Biochemist: The target is a bacterial SCP orthologue domain-containing protein from Actinospica acidithermotolerans.

Target sequence: MDRKELAAAVRESVRAFAQKVPGRSVELRVPPFVAVQCVEGPRHTRGTPPNIVETDAATWLALADGSLVWADAIADGRVRASGPRSDLSAFLPL

Starting nanobody, numbered sequentially along the chain: QVQLQESGGGLVQPGGSLRLSCAASGSTSSIKTIGWYRQVPGKERELVATITSTDFPDFADSARGRFTISRGNAKNTVYLQMNNLKPEDTAVYYCWSLLDWDTGDETWGQGTQVTVSS

A model of the two together, with the target as the first chain:
Amino acid sequence: MDRKELAAAVRESVRAFAQKVPGRSVELRVPPFVAVQCVEGPRHTRGTPPNIVETDAATWLALADGSLVWADAIADGRVRASGPRSDLSAFLPL
Amino acid sequence: QVQLQESGGGLVQPGGSLRLSCAASGSTSSIKTIGWYRQVPGKERELVATITSTDFPDFADSARGRFTISRGNAKNTVYLQMNNLKPEDTAVYYCWSLLDWDTGDETWGQGTQVTVSS
């Protein structure tokens, strides 16, 4: 997959995730292409840990299509999830 | 406004190491992710490595396992440690930063030459 196709696939799937699981409590980042707010709950406020999920494009696409399980991605360090609402496993695959 | 200044390029033998530095100045709190691209003349710039504001790294396949990316104590300097360098790593290395996820607003440094040759 060339870089333009990768970027389009990542942006499309990340935005589809945000539509499936709308909200402002978690920031999902897939650098360098895209970040969205998602998951119902309170917006982050000062004094509480932010909810951030960070992953690379290949890992995100594998989570989205179901070829990679969230727990394995976390264990392998391919996803970093921080904050109390940052577990996206219930919403994957897309 | 964000300005990026690279340093640390040079000539090394195959198997050698170099450490590139990128000093960011200006409105550095706006940086969403920062890192390195490289360019061989006549080709498109290609991603090498990035690091997010929360220190999550990402690497191109060609760099994974050989390169590391890190921040300095003040968080405004980013380092690319390049180990086990190969002739195909010869390129101009540009510091790059993303300033806005939605617009794709970005800025680039001037570039530093890395040459891997015996």

Structural biologist: All structures and binding effects here are computed estimates, with no experimental test behind them.

Biochemist: What does W101F do in the binder's CDR3?

Structural biologist: It is predicted to bind far worse, so the starting design remains our reference. The tryptophan lies against target R29, P31, P32, F33, V34 and A35, whereas the phenylalanine variant has no reliable placement. In this sequence, the interface may depend on the larger ring covering that mostly nonpolar patch.

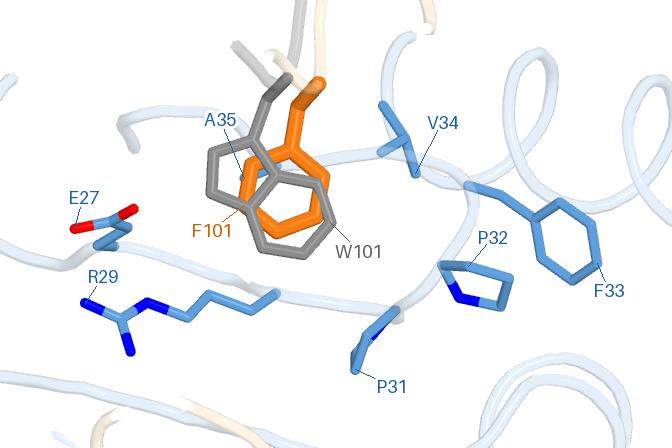
W101F near target E27, R29 and P31 to A35, with the old side chain gray, the new one orange and target residues blue. Only one of the repeated predictions is pictured each time, with dashes for its possible hydrogen bonds; the discussion ignores those that don't recur across predictions.

Biochemist: And S53D, in CDR2?

Structural biologist: Predicted binding is stronger. Serine only grazes target R29, while aspartate forms a salt bridge with it, and that charge pairing probably explains the gain. Binder framework residue L47 also comes to rest on target P32. This variant becomes the reference.

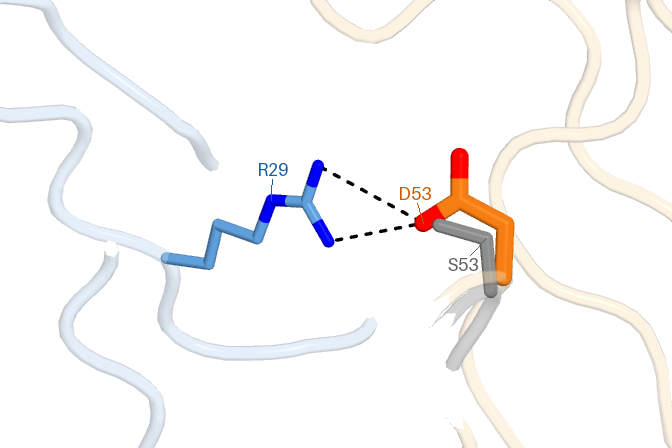
S53D beside target R29.

Biochemist: What about an aromatic ring there, D53Y?

Structural biologist: That is predicted to be strongly deleterious. No dependable complex emerges, plausibly because tyrosine removes the charge that pairs with target R29 while adding considerable bulk. The binder keeps D53.

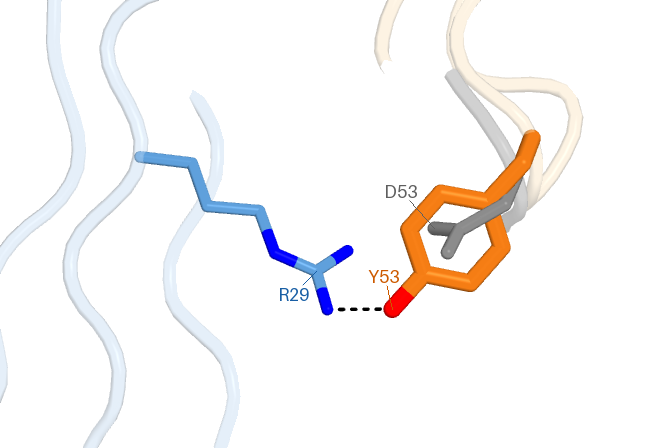
D53Y beside target R29.

Biochemist: How does L98H fare in CDR3?

Structural biologist: It is predicted to bind more weakly, so leucine stays. Either side chain only brushes target P32, so the direct contacts explain little. Binder L47 does lose its packing against that proline, which suggests an indirect effect.

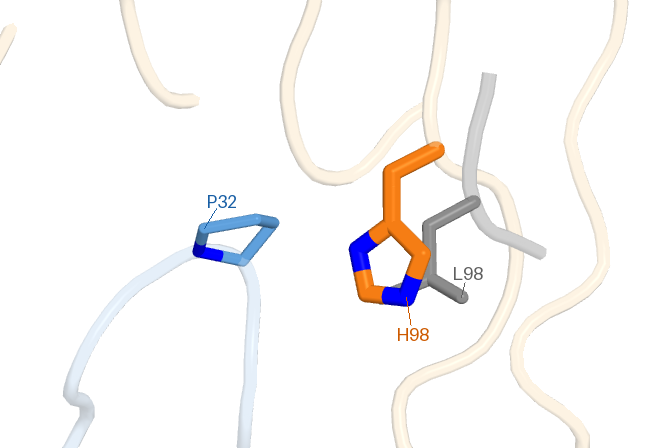
L98H with target P32.

Biochemist: What happens with F56Y in CDR2?

Structural biologist: Predicted binding is about the same. Tyrosine preserves the ring's contacts with target E54, T55 and R80, reaches P31, and hydrogen bonds to the target backbone at D56 and R78. Those bonds may only repay the cost of taking a hydroxyl out of water. The reference retains F56.

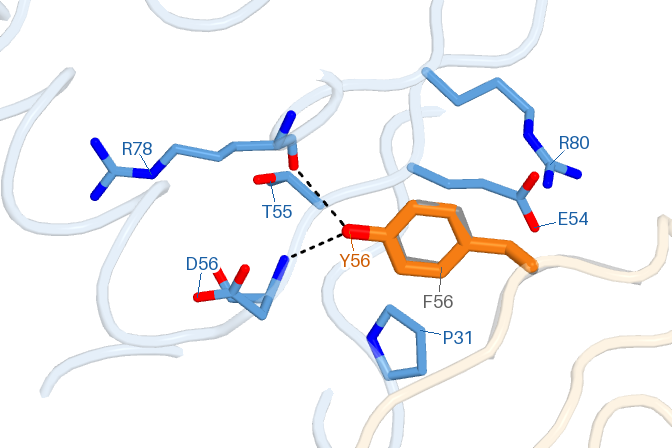
F56Y among target P31, E54, T55, D56, R78 and R80.

Biochemist: Suppose neighboring CDR2 residues change together, as T54D/D55S/F56K.

Structural biologist: The variant is predicted to bind much worse and is dropped. In the reference, binder T54 hydrogen bonds to target E54, binder T54 and D55 make backbone hydrogen bonds with target R80, and binder F56 supplies aromatic packing. The variant cannot be placed with confidence. An acid near target E54 and the missing ring are both plausible causes, but their effects cannot be separated here.

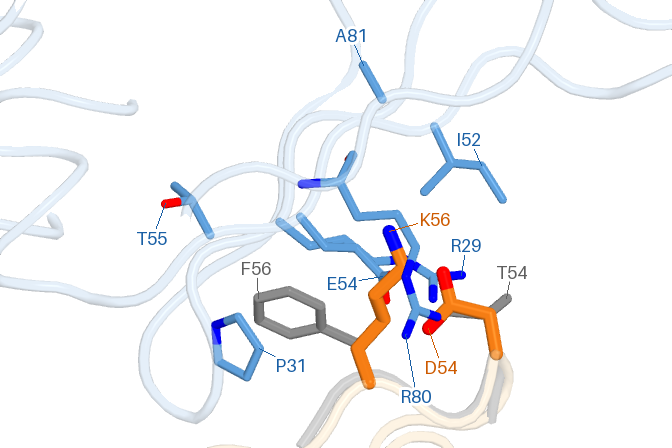
T54D and F56K, with the variant overlaid on the earlier pose, near target R29, P31, I52, E54, T55, R80 and A81.

Biochemist: And T52L, in the same loop?

Structural biologist: Predicted binding is far weaker, so threonine stays. It sits against target P31 and hydrogen bonds to target E54. Leucine is larger and has no hydroxyl, and either difference could explain why no convincing bound arrangement appears.

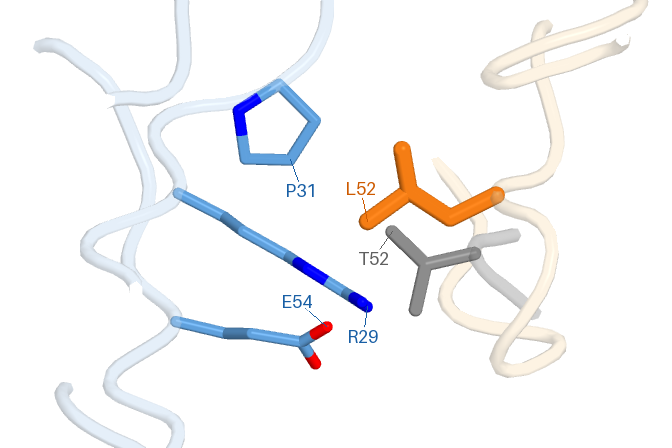
T52L near target R29, P31 and E54.

Biochemist: What does T33V/D55G/D58Q do across CDR1 and CDR2?

Structural biologist: It is predicted to bind more tightly, and all three substitutions carry forward. Binder D58 sits close to the like charge of target D56; glutamine removes that pairing, rests on target P31 and hydrogen bonds to its backbone. Binder position 33 skims target P31 before and after, while G55 gives up a backbone hydrogen bond to target R80 for a marginal contact. Binder D53 also ends up near the negative target E54. Relief of repulsion at position 58 is an attractive explanation, though this variant doesn't isolate it.

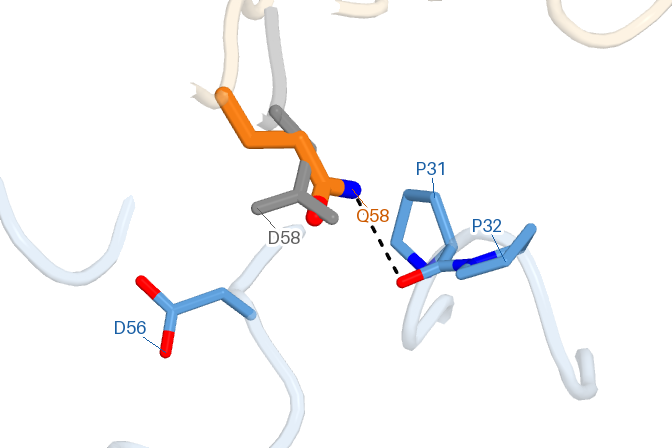
D58Q with target P31, P32 and D56.

Biochemist: How does T54E compare with that reference?

Structural biologist: It is predicted to bind far more weakly, and T54 stays. The threonine hydrogen bonds to target E54 and has a backbone hydrogen bond with target R80. Glutamate leaves the binding geometry unresolved, perhaps because it brings a longer, negative side chain up to another acid.

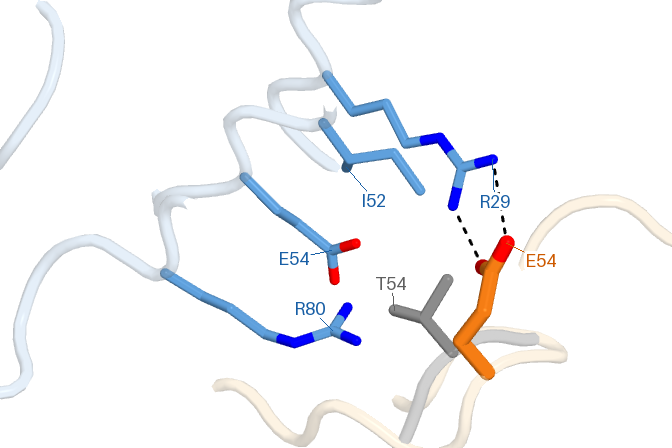
T54E near target R29, I52, E54 and R80.

Biochemist: What about a positive charge, with F56R?

Structural biologist: That is predicted to be highly deleterious and is not kept. Phenylalanine lies across target E54, T55 and R80, but arginine yields no trustworthy complex. Although acidic target residues are nearby, a flexible cation may replace the ring poorly and repel target R80.

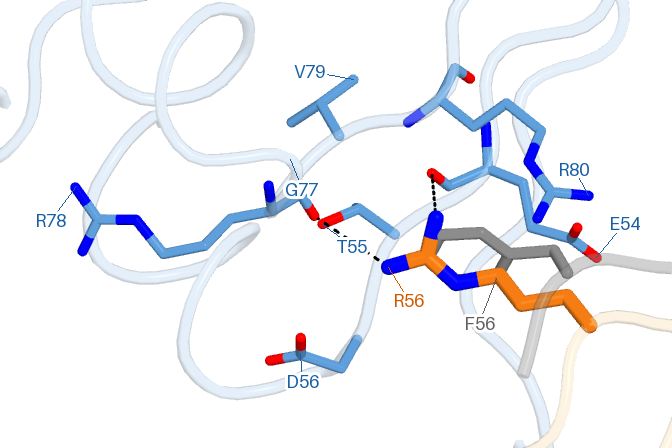
F56R among target E54 to D56 and G77 to R80.

Biochemist: Back in CDR3, what does D102S do?

Structural biologist: It is predicted to be neutral, so the reference stands. Aspartate has only a glancing contact with target A35, and serine has no persistent one, consistent with a peripheral position. Binder Y37 gains packing against target R3, and binder Q58 against target D56, without evident benefit.

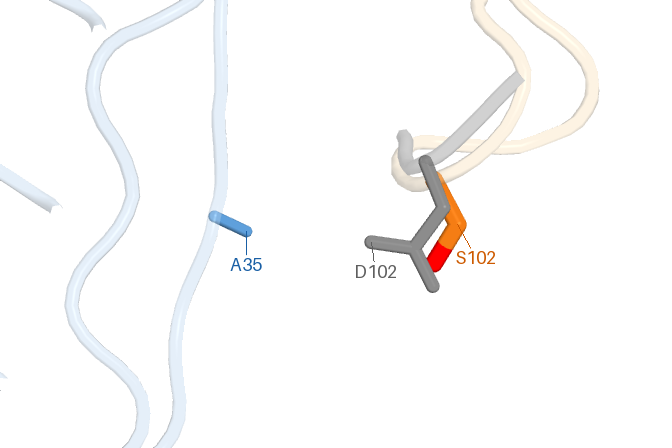
D102S beside target A35.

Biochemist: And T54S in CDR2?

Structural biologist: Predicted binding is essentially unchanged. Serine keeps both the hydrogen bond to target E54 and the backbone bond with target R80, and binder D53 is no longer close to target E54. Set beside the glutamate result, this suggests that a small hydroxyl side chain matters while threonine's methyl is dispensable. T54 remains in the reference.

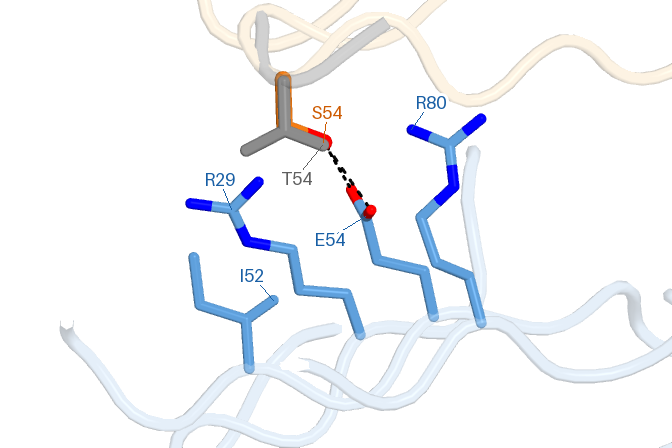
T54S near target R29, I52, E54 and R80.

Biochemist: What comes of Q58V?

Structural biologist: This variant is predicted to bind better and becomes the reference. Valine loses glutamine's hydrogen bond to the backbone of target P31, but still rests against that proline and now meets target D56 too. A compact, uncharged side chain seems to fit well here, perhaps because it has less flexibility to lose on binding.

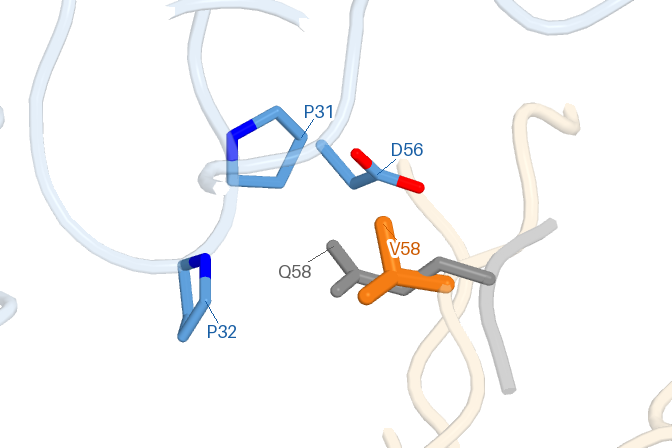
Q58V with target P31, P32 and D56.

Biochemist: How does the loop respond to G55P?

Structural biologist: Predicted binding is much weaker, so glycine stays. Proline presses against target R80, which glycine hardly reaches. Binder T52 gains packing with target E54, and binder F56 with target R78 and V79. However, binder T54 loses its backbone bond with target R80, F56 leaves target T55, and V58 leaves target P31. Proline's restricted backbone probably reshapes CDR2 at a cost the new contacts cannot cover.

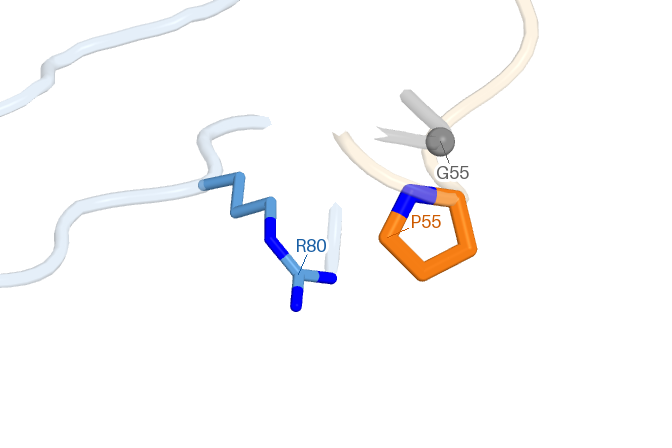
G55P beside target R80.

Biochemist: What about F56N?

Structural biologist: It is predicted to bind far worse and is set aside. Asparagine hydrogen bonds to target E54 and still contacts R80, but lacks the ring's packing against target E54 and T55. Binder V33, T52 and T54 gain packing with target P31, E54 and I52, respectively, while binder L47 loses target P32. Together with the tyrosine and arginine results, this points to a need for a broad aromatic surface.

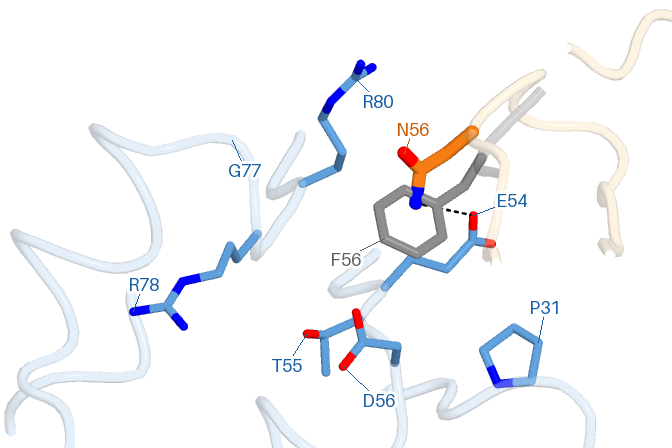
F56N among target P31, E54, T55, D56, G77, R78 and R80.

Biochemist: And a lysine substitution, T52K?

Structural biologist: It is predicted to be severely deleterious, leaving the reference as it is. Threonine's fit against target P31 and hydrogen bond to target E54 give way to an uncertain placement of the whole binder. Lysine could in principle pair with that glutamate, but as with leucine, the space may be too tight.

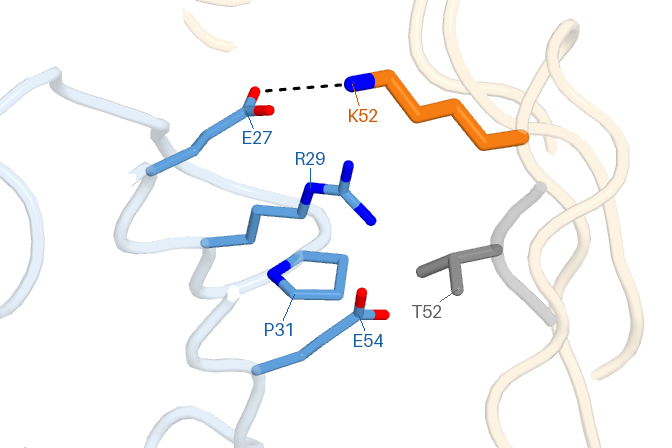
T52K near target E27, R29, P31 and E54.

Biochemist: What does W101F do in the current reference?

Structural biologist: This time it is predicted to be neutral, and tryptophan is retained. Phenylalanine holds on to target P31, P32, V34 and A35 but loses R29 and F33. Elsewhere, binder E46 forms a salt bridge with target R3, binder K32 approaches the like charge of target R29, and binder V58 loses target P31. The same substitution carries a large predicted penalty in the starting design, so the intervening changes may make the interface less reliant on tryptophan.

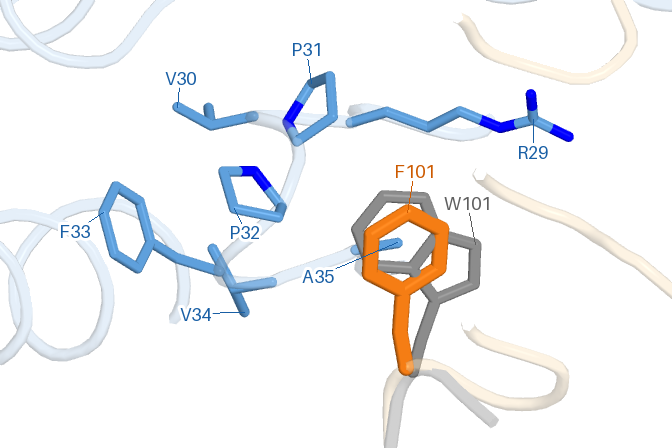
W101F beside target R29 to A35.

Biochemist: How does T52S/T54S/V58Y fare?

Structural biologist: It is predicted to bind much more weakly and is not adopted. Both serines preserve the threonines' contacts, whereas tyrosine trades valine's contacts with target P31 and D56 for P32 and F33. Binder V33 and T50 settle against target P32, binder E44 forms a salt bridge with target K4, and binder W101 loses target R29. The bulky tyrosine may shift the binder, since T54S alone is predicted to be neutral in an earlier reference, but neither V58Y nor T52S is examined alone.

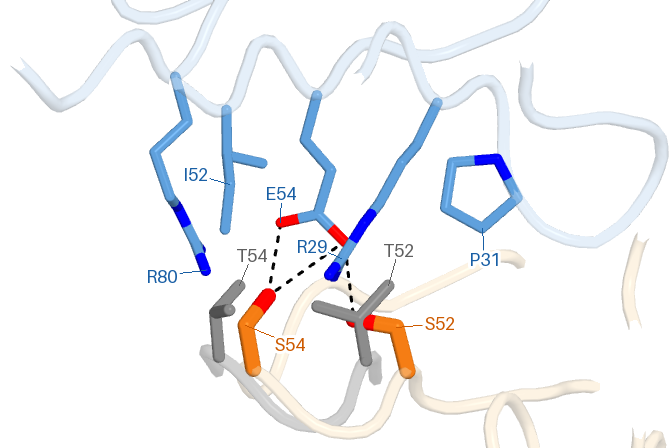
T52S and T54S near target R29, P31, I52, E54 and R80.

Biochemist: Which design is best overall?

Structural biologist: The one carrying T33V/S53D/D55G/D58V relative to the start. It is predicted to bind far better than the starting nanobody, and its interface is modeled with confidence.

Final sequence: QVQLQESGGGLVQPGGSLRLSCAASGSTSSIKVIGWYRQVPGKERELVATITDTGFPVFADSARGRFTISRGNAKNTVYLQMNNLKPEDTAVYYCWSLLDWDTGDETWGQGTQVTVSS

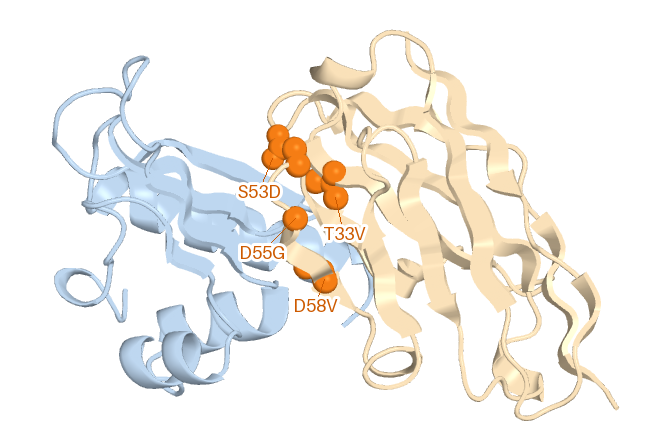
The whole final complex, with the target pale blue, the binder pale orange and side chains that differ from the start as orange spheres.

Biochemist: So what does this target want from a binder?

Structural biologist: The predictions favor a closely fitted CDR2. That means a small hydroxyl side chain at binder positions 52 and 54 to hydrogen bond with target E54, aspartate at 53 to pair with target R29, and phenylalanine or tyrosine at 56 to lie across target E54, T55 and R80. At binder position 58, they favor a compact, uncharged valine against target P31 and D56.

Around that loop, binder W101 covers target R29 and P31 to A35, with phenylalanine tolerated only in the improved background. Binder L47 and W96 rest on target P32, and binder Y37 on target R3, though no variant probes those positions.

The predictions argue against large side chains at binder position 52, tyrosine at 53, an acid at 54, proline at 55, loss of the ring at 56 and histidine at 98. Less certainly, they disfavor an acid or a bulky ring at 58. Added contacts alone do not ensure stronger predicted binding, especially when they displace the ones CDR2 already makes.